# Substitutions in an antibody Fv against a Macrococcus DUF2922 protein

The target was a DUF2922 domain-containing protein from Macrococcus: MKNLQMNFLTDTGKNYTFTVNQPKHDLTRETVLSVMESIVNSKYFITTAGVPVSIKSAKLVDKVETILFDLEEK

The starting Fv, numbered sequentially along each chain (H: for heavy, L: for light, no prefix for the target), was: VH: QVQLVQSGSELKKPGASVKVSCKASEYIFNDLAMNWVKQAPGQGFEWMGWIIIEAGLPTYAQGFTGRFVFSLDTSVSTAYLQISSLKAEDTATYYCANGNKIPLEYWGQGTTVTVSS VL: DVVMTQTPPSLPVNPGEPASISCRSSQSYPDYISKEILHWYLQKPGQSPQLLIYKVSNRLSGVPDRFSGSGSGTDFTLKISWVEAEDVGVYFCSQDLDFQATFGGGTKLEIK

A model of the two together, with the target as the first chain:
């Protein structure tokens, strides 16, 4: 399962990562940058880390979990 | 002035699909996102997620990650909600909503989807 | 997930009397966050929702000044200083922190 992670610097000097699950296959660097610029320029989104004020990074993450054991499972 | 006009109400059988449209009156604003909201009969609202308009990039709330697809056709300033494999619990009124500097300031009139066997 | 709990679920009032609606968040917020993320909507009978108050206490243009909002932390309140017949409907609170939104269960305001 892939997700897009968009990392911002906030007005408190902290990082915040906005995650989009199952992004479309045809995302380009240019499209992701444009989305992140719109988020920063809007200044309308409030996060636990503060308001996003600049773009830091973005990555696609493909996570695979292998459960070795789960003692709470029946 | 932003005006969101949704497609008409639909009666569907279980297992069918439905596609609800939401057209912005003149053009899609330079808003960040179009939101979708579900209201089951006699119930409150469930936020289903949003689609980032300039990229067509959907984000789904928990519980809406399977049979629900958000999409856009920017050439006609229209957002879409598609629900596949309809179930009785999908019976609800679905709203599109957006806002730029004021959250969810503009709402469509709602589209009622009724799923009956 | 954040849960927004509204009380009461039903609120019958006589015209001209005050009304008060409570919204409680399952998550506590510092004041500088809570003042940015808590909003109130009204759904009149047969209509779509309309925004009344945004960011705890700011009335949207055209909303009468008999509506006011307050609160911080986990507890938020919408007050109507004088209820009119046109105020009937279901009132909802919402929060929209971290690119997500959740709504309260609603309070149905009715005229006695």
């Amino acid at each position: 399962m892939k997700n897009l992670q968009m990392n911002f610097l906030t007005d408190t000097g902290k990082n915040y990562t906005f995650t989009v699950n199952q992004p479309k296959h045809d995302l380009t660097r240019e499209t992701v940058l444009s989305v992140m610029e719109s988020i920063v320029n809007s200044k309308y989104f409030i996060t636990t880390a503060g308001v996003p004020v600049s773009i830091k990074s973005a990555k696609l993450v493909d996570k695979v979990e292998t459960i070795l054991f789960d003692l709470e499972e029946k | 002035q932003v005006q969101l006009v949704q497609s008409g109400s639909e009666l569907k059988k279980p297992g069918a699909s439905v596609k609800v449209s939401c057209k912005a009156s003149e053009y899609i604003f330079n808003d960040l996102a179009m939101n979708w909201v579900k209201q089951a009969p006699g119930q409150g609202f469930e936020w289903m997620g949003w689609i980032i308009i300039e990229a067509g990039l959907p984000t789904y709330a928990q519980g809406f990650t399977g049979r629900f697809v958000f999409s856009l056709d920017t050439s006609v300033s229209t957002a879409y909600l598609q629900i596949s494999s309809l179930k009785a619990e999908d019976t609800a009124t679905y709203y599109c909503a957006n806002g730029n500097k004021i959250p969810l300031e503009y709402w469509g009139q709602g589209t009622t989807v009724t799923v009956s066997s | 997930d954040v849960v927004m709990t509204q009380t009461p679920p039903s609120l019958p009032v006589n015209p001209g009397e005050p009304a008060s609606i409570s919204c409680r968040s399952s998550q506590s917020y510092p004041d500088y966050i809570s003042k940015e993320i808590l909003h109130w909507y009204l759904q009149k009978p047969g209509q779509s929702p309309q925004l009344l108050i945004y960011k705890v206490s700011n009335r949207l243009s055209g909303v009468p000044d008999r509506f006011s909002g307050s609160g911080s932390g986990t507890d938020f309140t919408l007050k109507i200083s004088w209820v009119e017949a046109e105020d009937v409907g279901v009132y909802f609170c919402s929060q929209d922190l971290d690119f997500q939104a959740t709504f309260g269960g609603g309070t149905k305001l009715e005229i006695k």

All structures and binding effects here were computed rather than measured, and may be mistaken.

## H:A55H, L:I37V and L:D98I

The first mutant combined H:A55H, L:I37V and L:D98I, and its predicted affinity was lower than that of the starting design. In CDR-L3, L:D98 had hydrogen-bonded to Y16 and the backbone of T48. Isoleucine kept a backbone-to-backbone bond with I46 but lost those polar contacts, while neighbouring L:F99 lost I39 and F45. These losses may have outweighed the new hydrogen bonds from H:H55, in CDR-H2, to K24 and S34. L:V37 still touched I46. The starting design remained the running best.

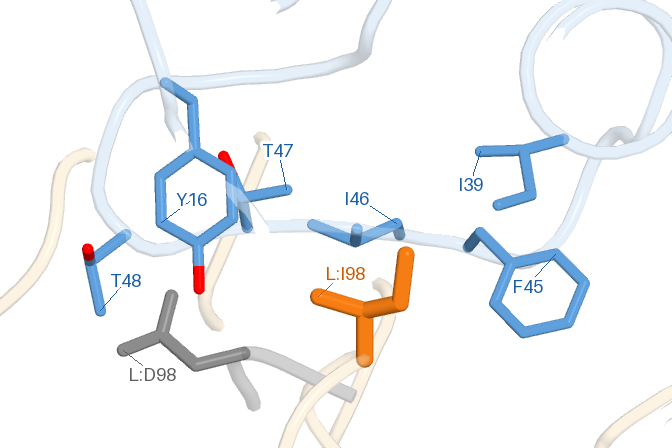
L:D98I near Y16, I46 and T48, with the old side chain in gray, the new one in orange and target residues in blue. In every panel, a dashed line is a polar contact in that particular model; the description keeps to bonds found in a majority of the models.

## H:L32F and L:D96Y

With H:L32F and L:D96Y, predicted affinity rose. L:D96 in CDR-L3 had only grazed I46, whereas tyrosine rested against F45, plausibly a better match for this nonpolar patch than a carboxylate. In CDR-H1, H:F32 met S38 instead of the leucine's partners, I39 and F45. Elsewhere, L:I33 gained T48 and L:F99 lost T47. Neither substitution was tested alone, and both passed into the new running best.

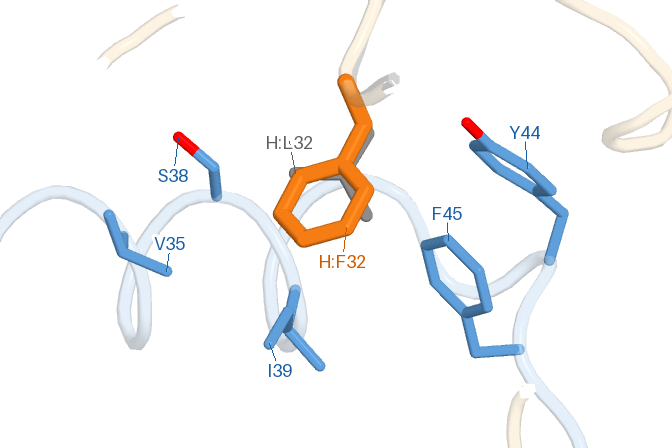
H:L32F beside target residues S38, I39 and F45.

## H:F32L, H:N100G and L:I37S

The mutant carrying H:F32L, H:N100G and L:I37S was predicted to bind more tightly than the running best. The restored H:L32 lay against Y44 rather than S38, and L:F99 recovered T47. H:G100 in CDR-H3 skimmed Y44 just as asparagine had, while L:S37 in CDR-L1 gave up most of the isoleucine's contact with I46. The contacts did not single out a cause. This mutant became the running best, with L:D96Y retained.

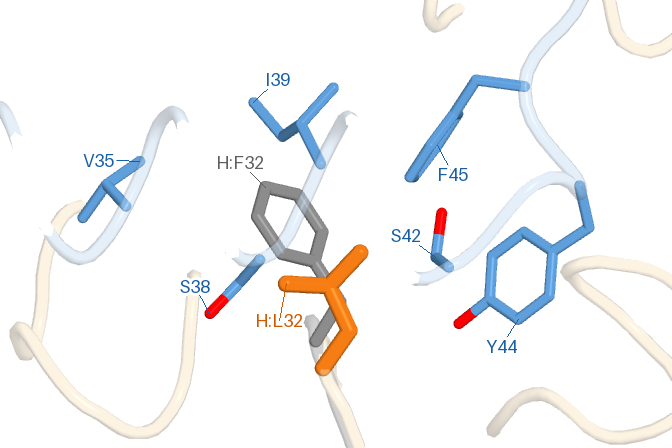
H:F32L with target residues S38, I39, Y44 and F45.

## H:I102E and H:P103G

Computed binding went down when H:I102E and H:P103G were made in CDR-H3. Proline had leaned on Y44 and isoleucine had brushed it, but neither replacement held a lasting target contact. H:L32 moved from Y44 to I39, although H:K101 picked up Y44. Exchanging a rigid proline for glycine may also have loosened the loop. Neither substitution was kept.

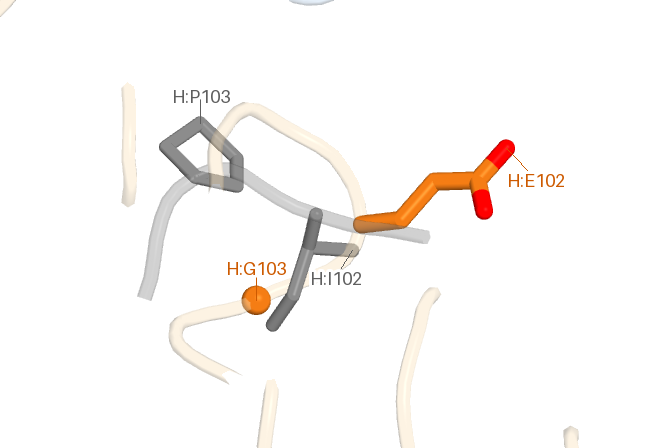
H:P103G and H:I102E, with the old binder laid onto the new pose and no target residue near enough to draw.

## L:S37A and L:D98R

For L:S37A with L:D98R, the predicted effect was negative. Alanine, like serine, hardly reached I46. In the running best, L:D98 hydrogen-bonded to Y16 and to both the side chain and backbone of T48. Arginine stayed against both residues but lost those bonds, probably because its side chain donates hydrogen bonds where aspartate accepts them. L:L97 also lost T48, and the running best stood.

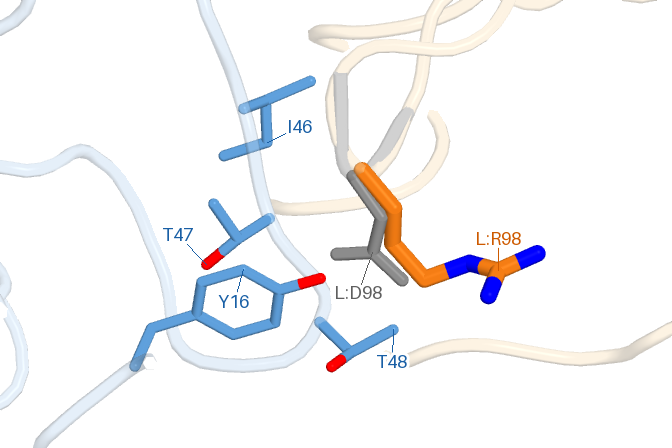
L:D98R among target residues Y16, I46, T47 and T48.

## H:G100Y and L:D98T

Pairing H:G100Y with L:D98T made predicted affinity fall sharply. Threonine preserved the bonds to the I46 and T48 backbones, but not those to the Y16 and T48 side chains. H:Y100 made little contact with Y44 despite its bulk. New contacts elsewhere, including a backbone hydrogen bond from H:G99 to Y44, left the size of the drop hard to explain. The pair was discarded.

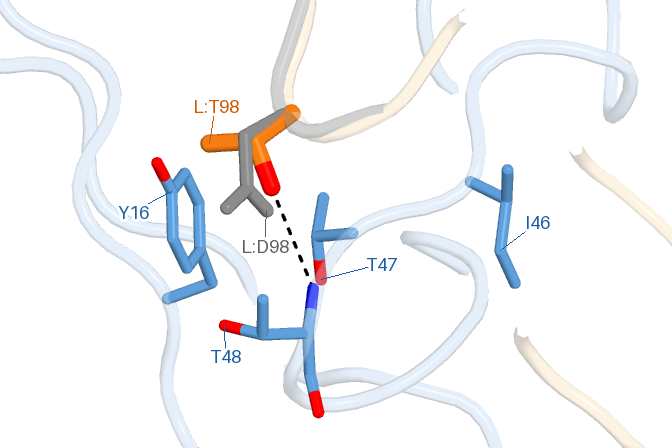
L:D98T next to target residues Y16, I46, T47 and T48.

## H:D31E, H:G100N and L:E36S

Together, H:D31E, H:G100N and L:E36S left computed binding about the same. Neither acid at H:31 engaged the target steadily, and H:N100 remained at the fringe of Y44. In CDR-L1, L:S36 touched I46 as glutamate had, suggesting that this contact did not need a charge. H:L32 gained I39, but the running best was not replaced.

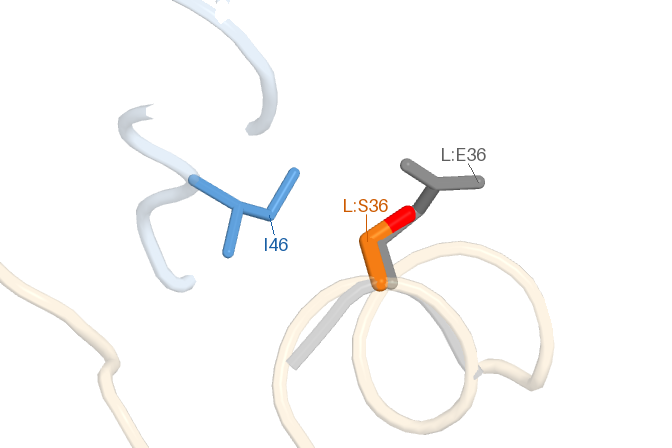
L:E36S beside target residue I46.

## H:G99R, L:I33S and L:F99R

Predicted affinity was much lower with H:G99R, L:I33S and L:F99R. L:F99 in CDR-L3 had nestled among Y16, F18, I39, F45 and T47. Arginine kept F18 and F45 and hydrogen-bonded to Y16 and the T19 backbone, but lost the remaining packing, and L:D98 parted from Y16. A charge probably suited this largely nonpolar cluster poorly. H:R99 reached Y44 and L:S33 bonded to the T47 backbone in place of touching T48, yet the mutant was not carried forward.

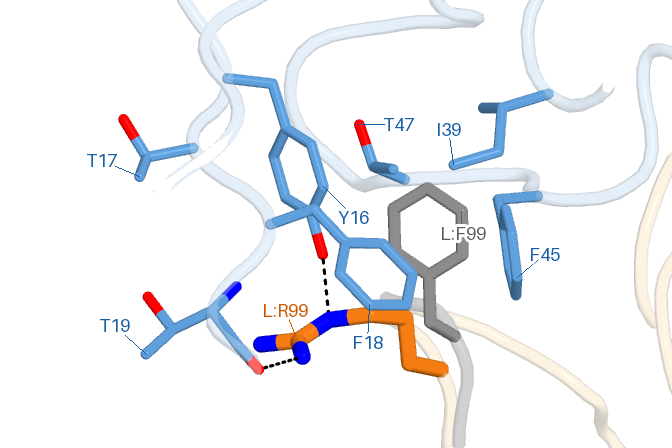
L:F99R with target residues Y16, F18, T19, I39, F45 and T47.

## H:L32R, H:E54S and H:I102N

The combination of H:L32R, H:E54S and H:I102N was predicted to bind more weakly. H:E54 in CDR-H2 had bridged the helical residues S34 and S38 with hydrogen bonds, and the shorter serine reached only S38. H:R32 still lay against Y44, and H:N102 remained marginal there. Losing S34 was the clearest difference, though the added polarity near Y44 could also have mattered. The running best was unchanged.

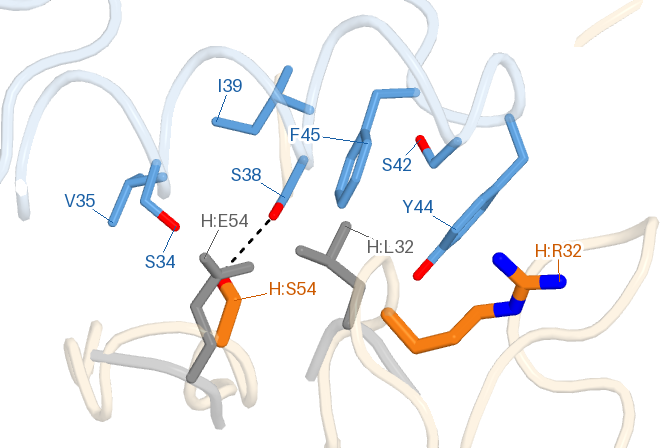
H:E54S and H:L32R near target residues S34, S38 and Y44.

## H:L32D, H:G56H and L:D98P

After H:L32D, H:G56H and L:D98P, computed binding went down steeply. No reliable bound arrangement emerged, so the new contacts could not be read. Previously, H:L32 had touched Y44, H:G56 had grazed K24, and L:D98 had bonded to Y16, I46 and T48. Proline lacks both a carboxylate and a backbone NH, which offered one possible explanation, but either heavy-chain substitution might have contributed. None was retained.

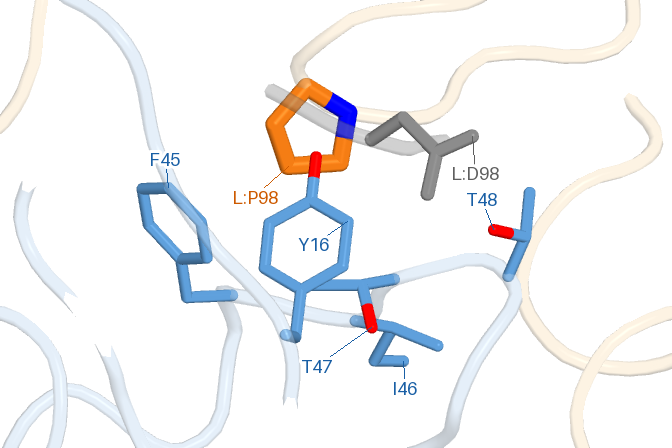
L:D98P with target residues Y16, F45, I46, T47 and T48.

## H:G56S, L:S37E and L:F99H

The predicted effect of H:G56S, L:S37E and L:F99H was strongly negative. Histidine held F18 and F45 and hydrogen-bonded to Y16, but lost I39 and T47, suggesting that a smaller, polar ring filled the site less well. L:E37 gained contact with Y44 and I46, while its CDR-L1 neighbours L:Y29 and L:I33 lost T48 and L:E36 lost I46. H:S56 stayed at the edge of K24. The running best held.

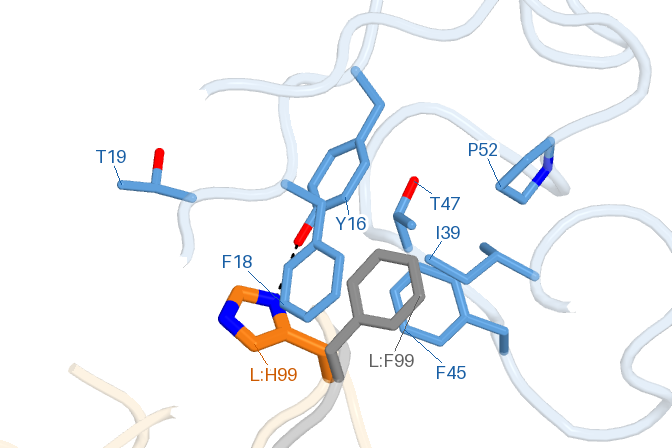
L:F99H among target residues Y16, F18, I39, F45 and T47.

## L:D98K and L:F99I

A mutant with the adjacent substitutions L:D98K and L:F99I was predicted to bind far more weakly. Lysine retained the backbone pairing with I46 but formed no hydrogen bond to Y16 or T48. Isoleucine reached only F18 and F45, so hydrophobicity alone seemed insufficient to reproduce the phenyl ring's contacts. L:L97 lost T48 as well, and both substitutions were dropped.

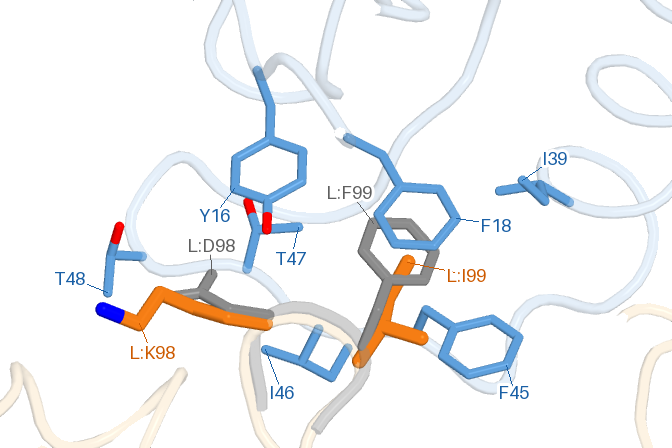
L:D98K and L:F99I near target residues Y16, F18, F45, I46 and T48.

## H:I102V, L:Y32I and L:L97Q

With H:I102V, L:Y32I and L:L97Q, predicted affinity fell a long way. L:L97 in CDR-L3 had stretched along I46, T47 and T48, whereas glutamine merely brushed I46. In CDR-L1, replacing L:Y32 removed its contact with T12. H:V102 stayed peripheral to Y44, but H:L32 shifted from Y44 to I39 and L:F99 lost T47. Reduced light-chain packing against the target's loops was a likely cost, and the mutant was set aside.

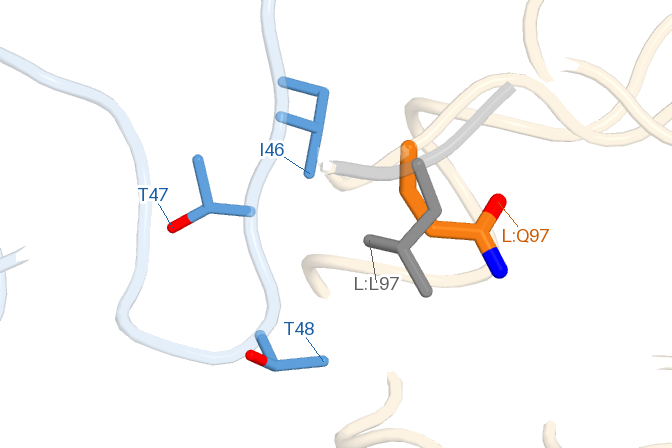
L:L97Q alongside target residues I46, T47 and T48.

## H:L57A and H:I102L

Predicted affinity was lower for H:L57A with H:I102L. In CDR-H2, alanine still touched V20 and P23, though presumably with less buried surface than leucine. H:L102 made only the same faint contact with Y44. Elsewhere, H:I52 gained F18, but H:L32 lost Y44 and H:E54 lost its bond to S38, so part of the cost may have been indirect. Neither substitution was adopted.

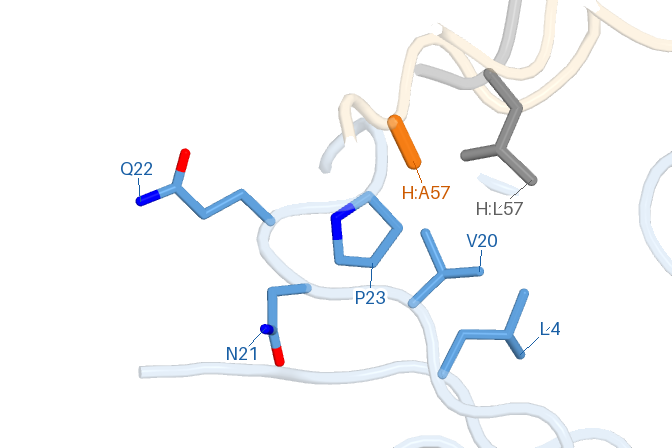
H:L57A near target residues L4, V20 and P23.

## H:A55S, L:L97N and L:F99L

Introducing H:A55S, L:L97N and L:F99L sent computed binding far down. L:N97 kept I46 but not T47 or T48, and L:L99 kept only F18 and F45. In CDR-H2, H:S55 lacked the backbone hydrogen bond that alanine had made with K24. Every substituted position gave something up, so the loss could not be assigned to one. The running best stayed in place.

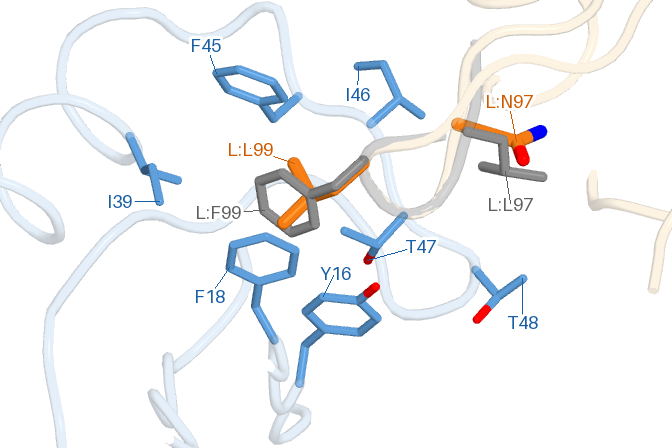
L:F99L and L:L97N with target residues Y16, F18, F45, I46, T47 and T48.

## H:L32S, H:A55Y and L:D98I

The mutant bearing H:L32S, H:A55Y and L:D98I had much lower predicted affinity. L:I98 spread across Y16, F18, I39, F45 and T47, but lacked the aspartate's bonds to Y16 and T48, and L:L97 lost T47 and T48. H:Y55 traded the K24 backbone bond for contact with S34, and H:E54 lost its bond to S38. Broader packing and a new hydrogen bond from H:S32 to Y44 apparently could not compensate, and the substitutions were not kept.

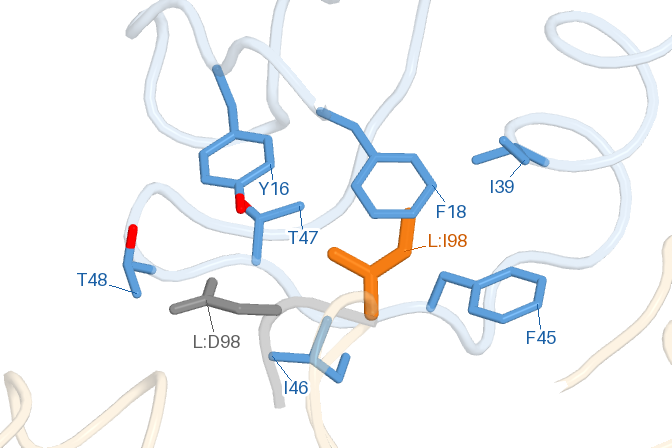
L:D98I among target residues Y16, F18, I39, F45, T47 and T48.

## The final design: H:N100G, L:I37S and L:D96Y

The overall best was the third mutant, predicted to bind far more tightly than the starting design: VH: QVQLVQSGSELKKPGASVKVSCKASEYIFNDLAMNWVKQAPGQGFEWMGWIIIEAGLPTYAQGFTGRFVFSLDTSVSTAYLQISSLKAEDTATYYCANGGKIPLEYWGQGTTVTVSS VL: DVVMTQTPPSLPVNPGEPASISCRSSQSYPDYISKESLHWYLQKPGQSPQLLIYKVSNRLSGVPDRFSGSGSGTDFTLKISWVEAEDVGVYFCSQYLDFQATFGGGTKLEIK

It carried H:N100G, L:I37S and L:D96Y, with H:32 back at its original leucine, and its interface was modelled with confidence.

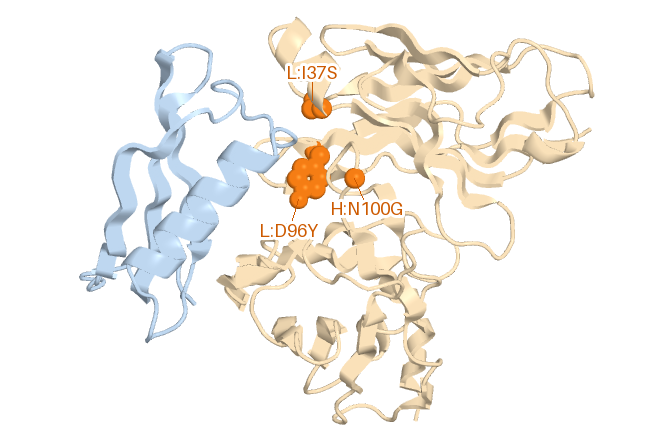
The final complex, with the target in pale blue, the binder in pale orange and side chains that differ from the start as orange spheres.

## What this target wants from a binder

Because every mutant combined substitutions, the preferences at single positions were inferences. The predictions most consistently favored a CDR-L3 with leucine at L:97 along I46 to T48, aspartate at L:98 to accept hydrogen bonds from Y16 and T48, and phenylalanine at L:99 among Y16, F18, I39, F45 and T47. Tyrosine at L:96, against F45, accompanied a predicted gain, as did small residues at L:37 and H:100, although asparagine returned to H:100 in a mutant with no net change.

On the heavy chain, the favored design placed nonpolar H:L32 and H:P103 against Y44, H:L57 against V20 and P23, and the long, acidic H:E54 across S34 and S38, with H:A55 making a backbone bond to K24. H:W50 on F18 and F45 and H:I52 on V35 also lined the interface but were never varied. H:31 and L:36 appeared tolerant.

The predictions argued against polar amides at L:97, against basic or uncharged replacements for L:D98, and against charged, polar or aliphatic replacements for L:F99. They favored preserving this loop's hydrogen bonds and aromatic packing over trading them for new contacts elsewhere.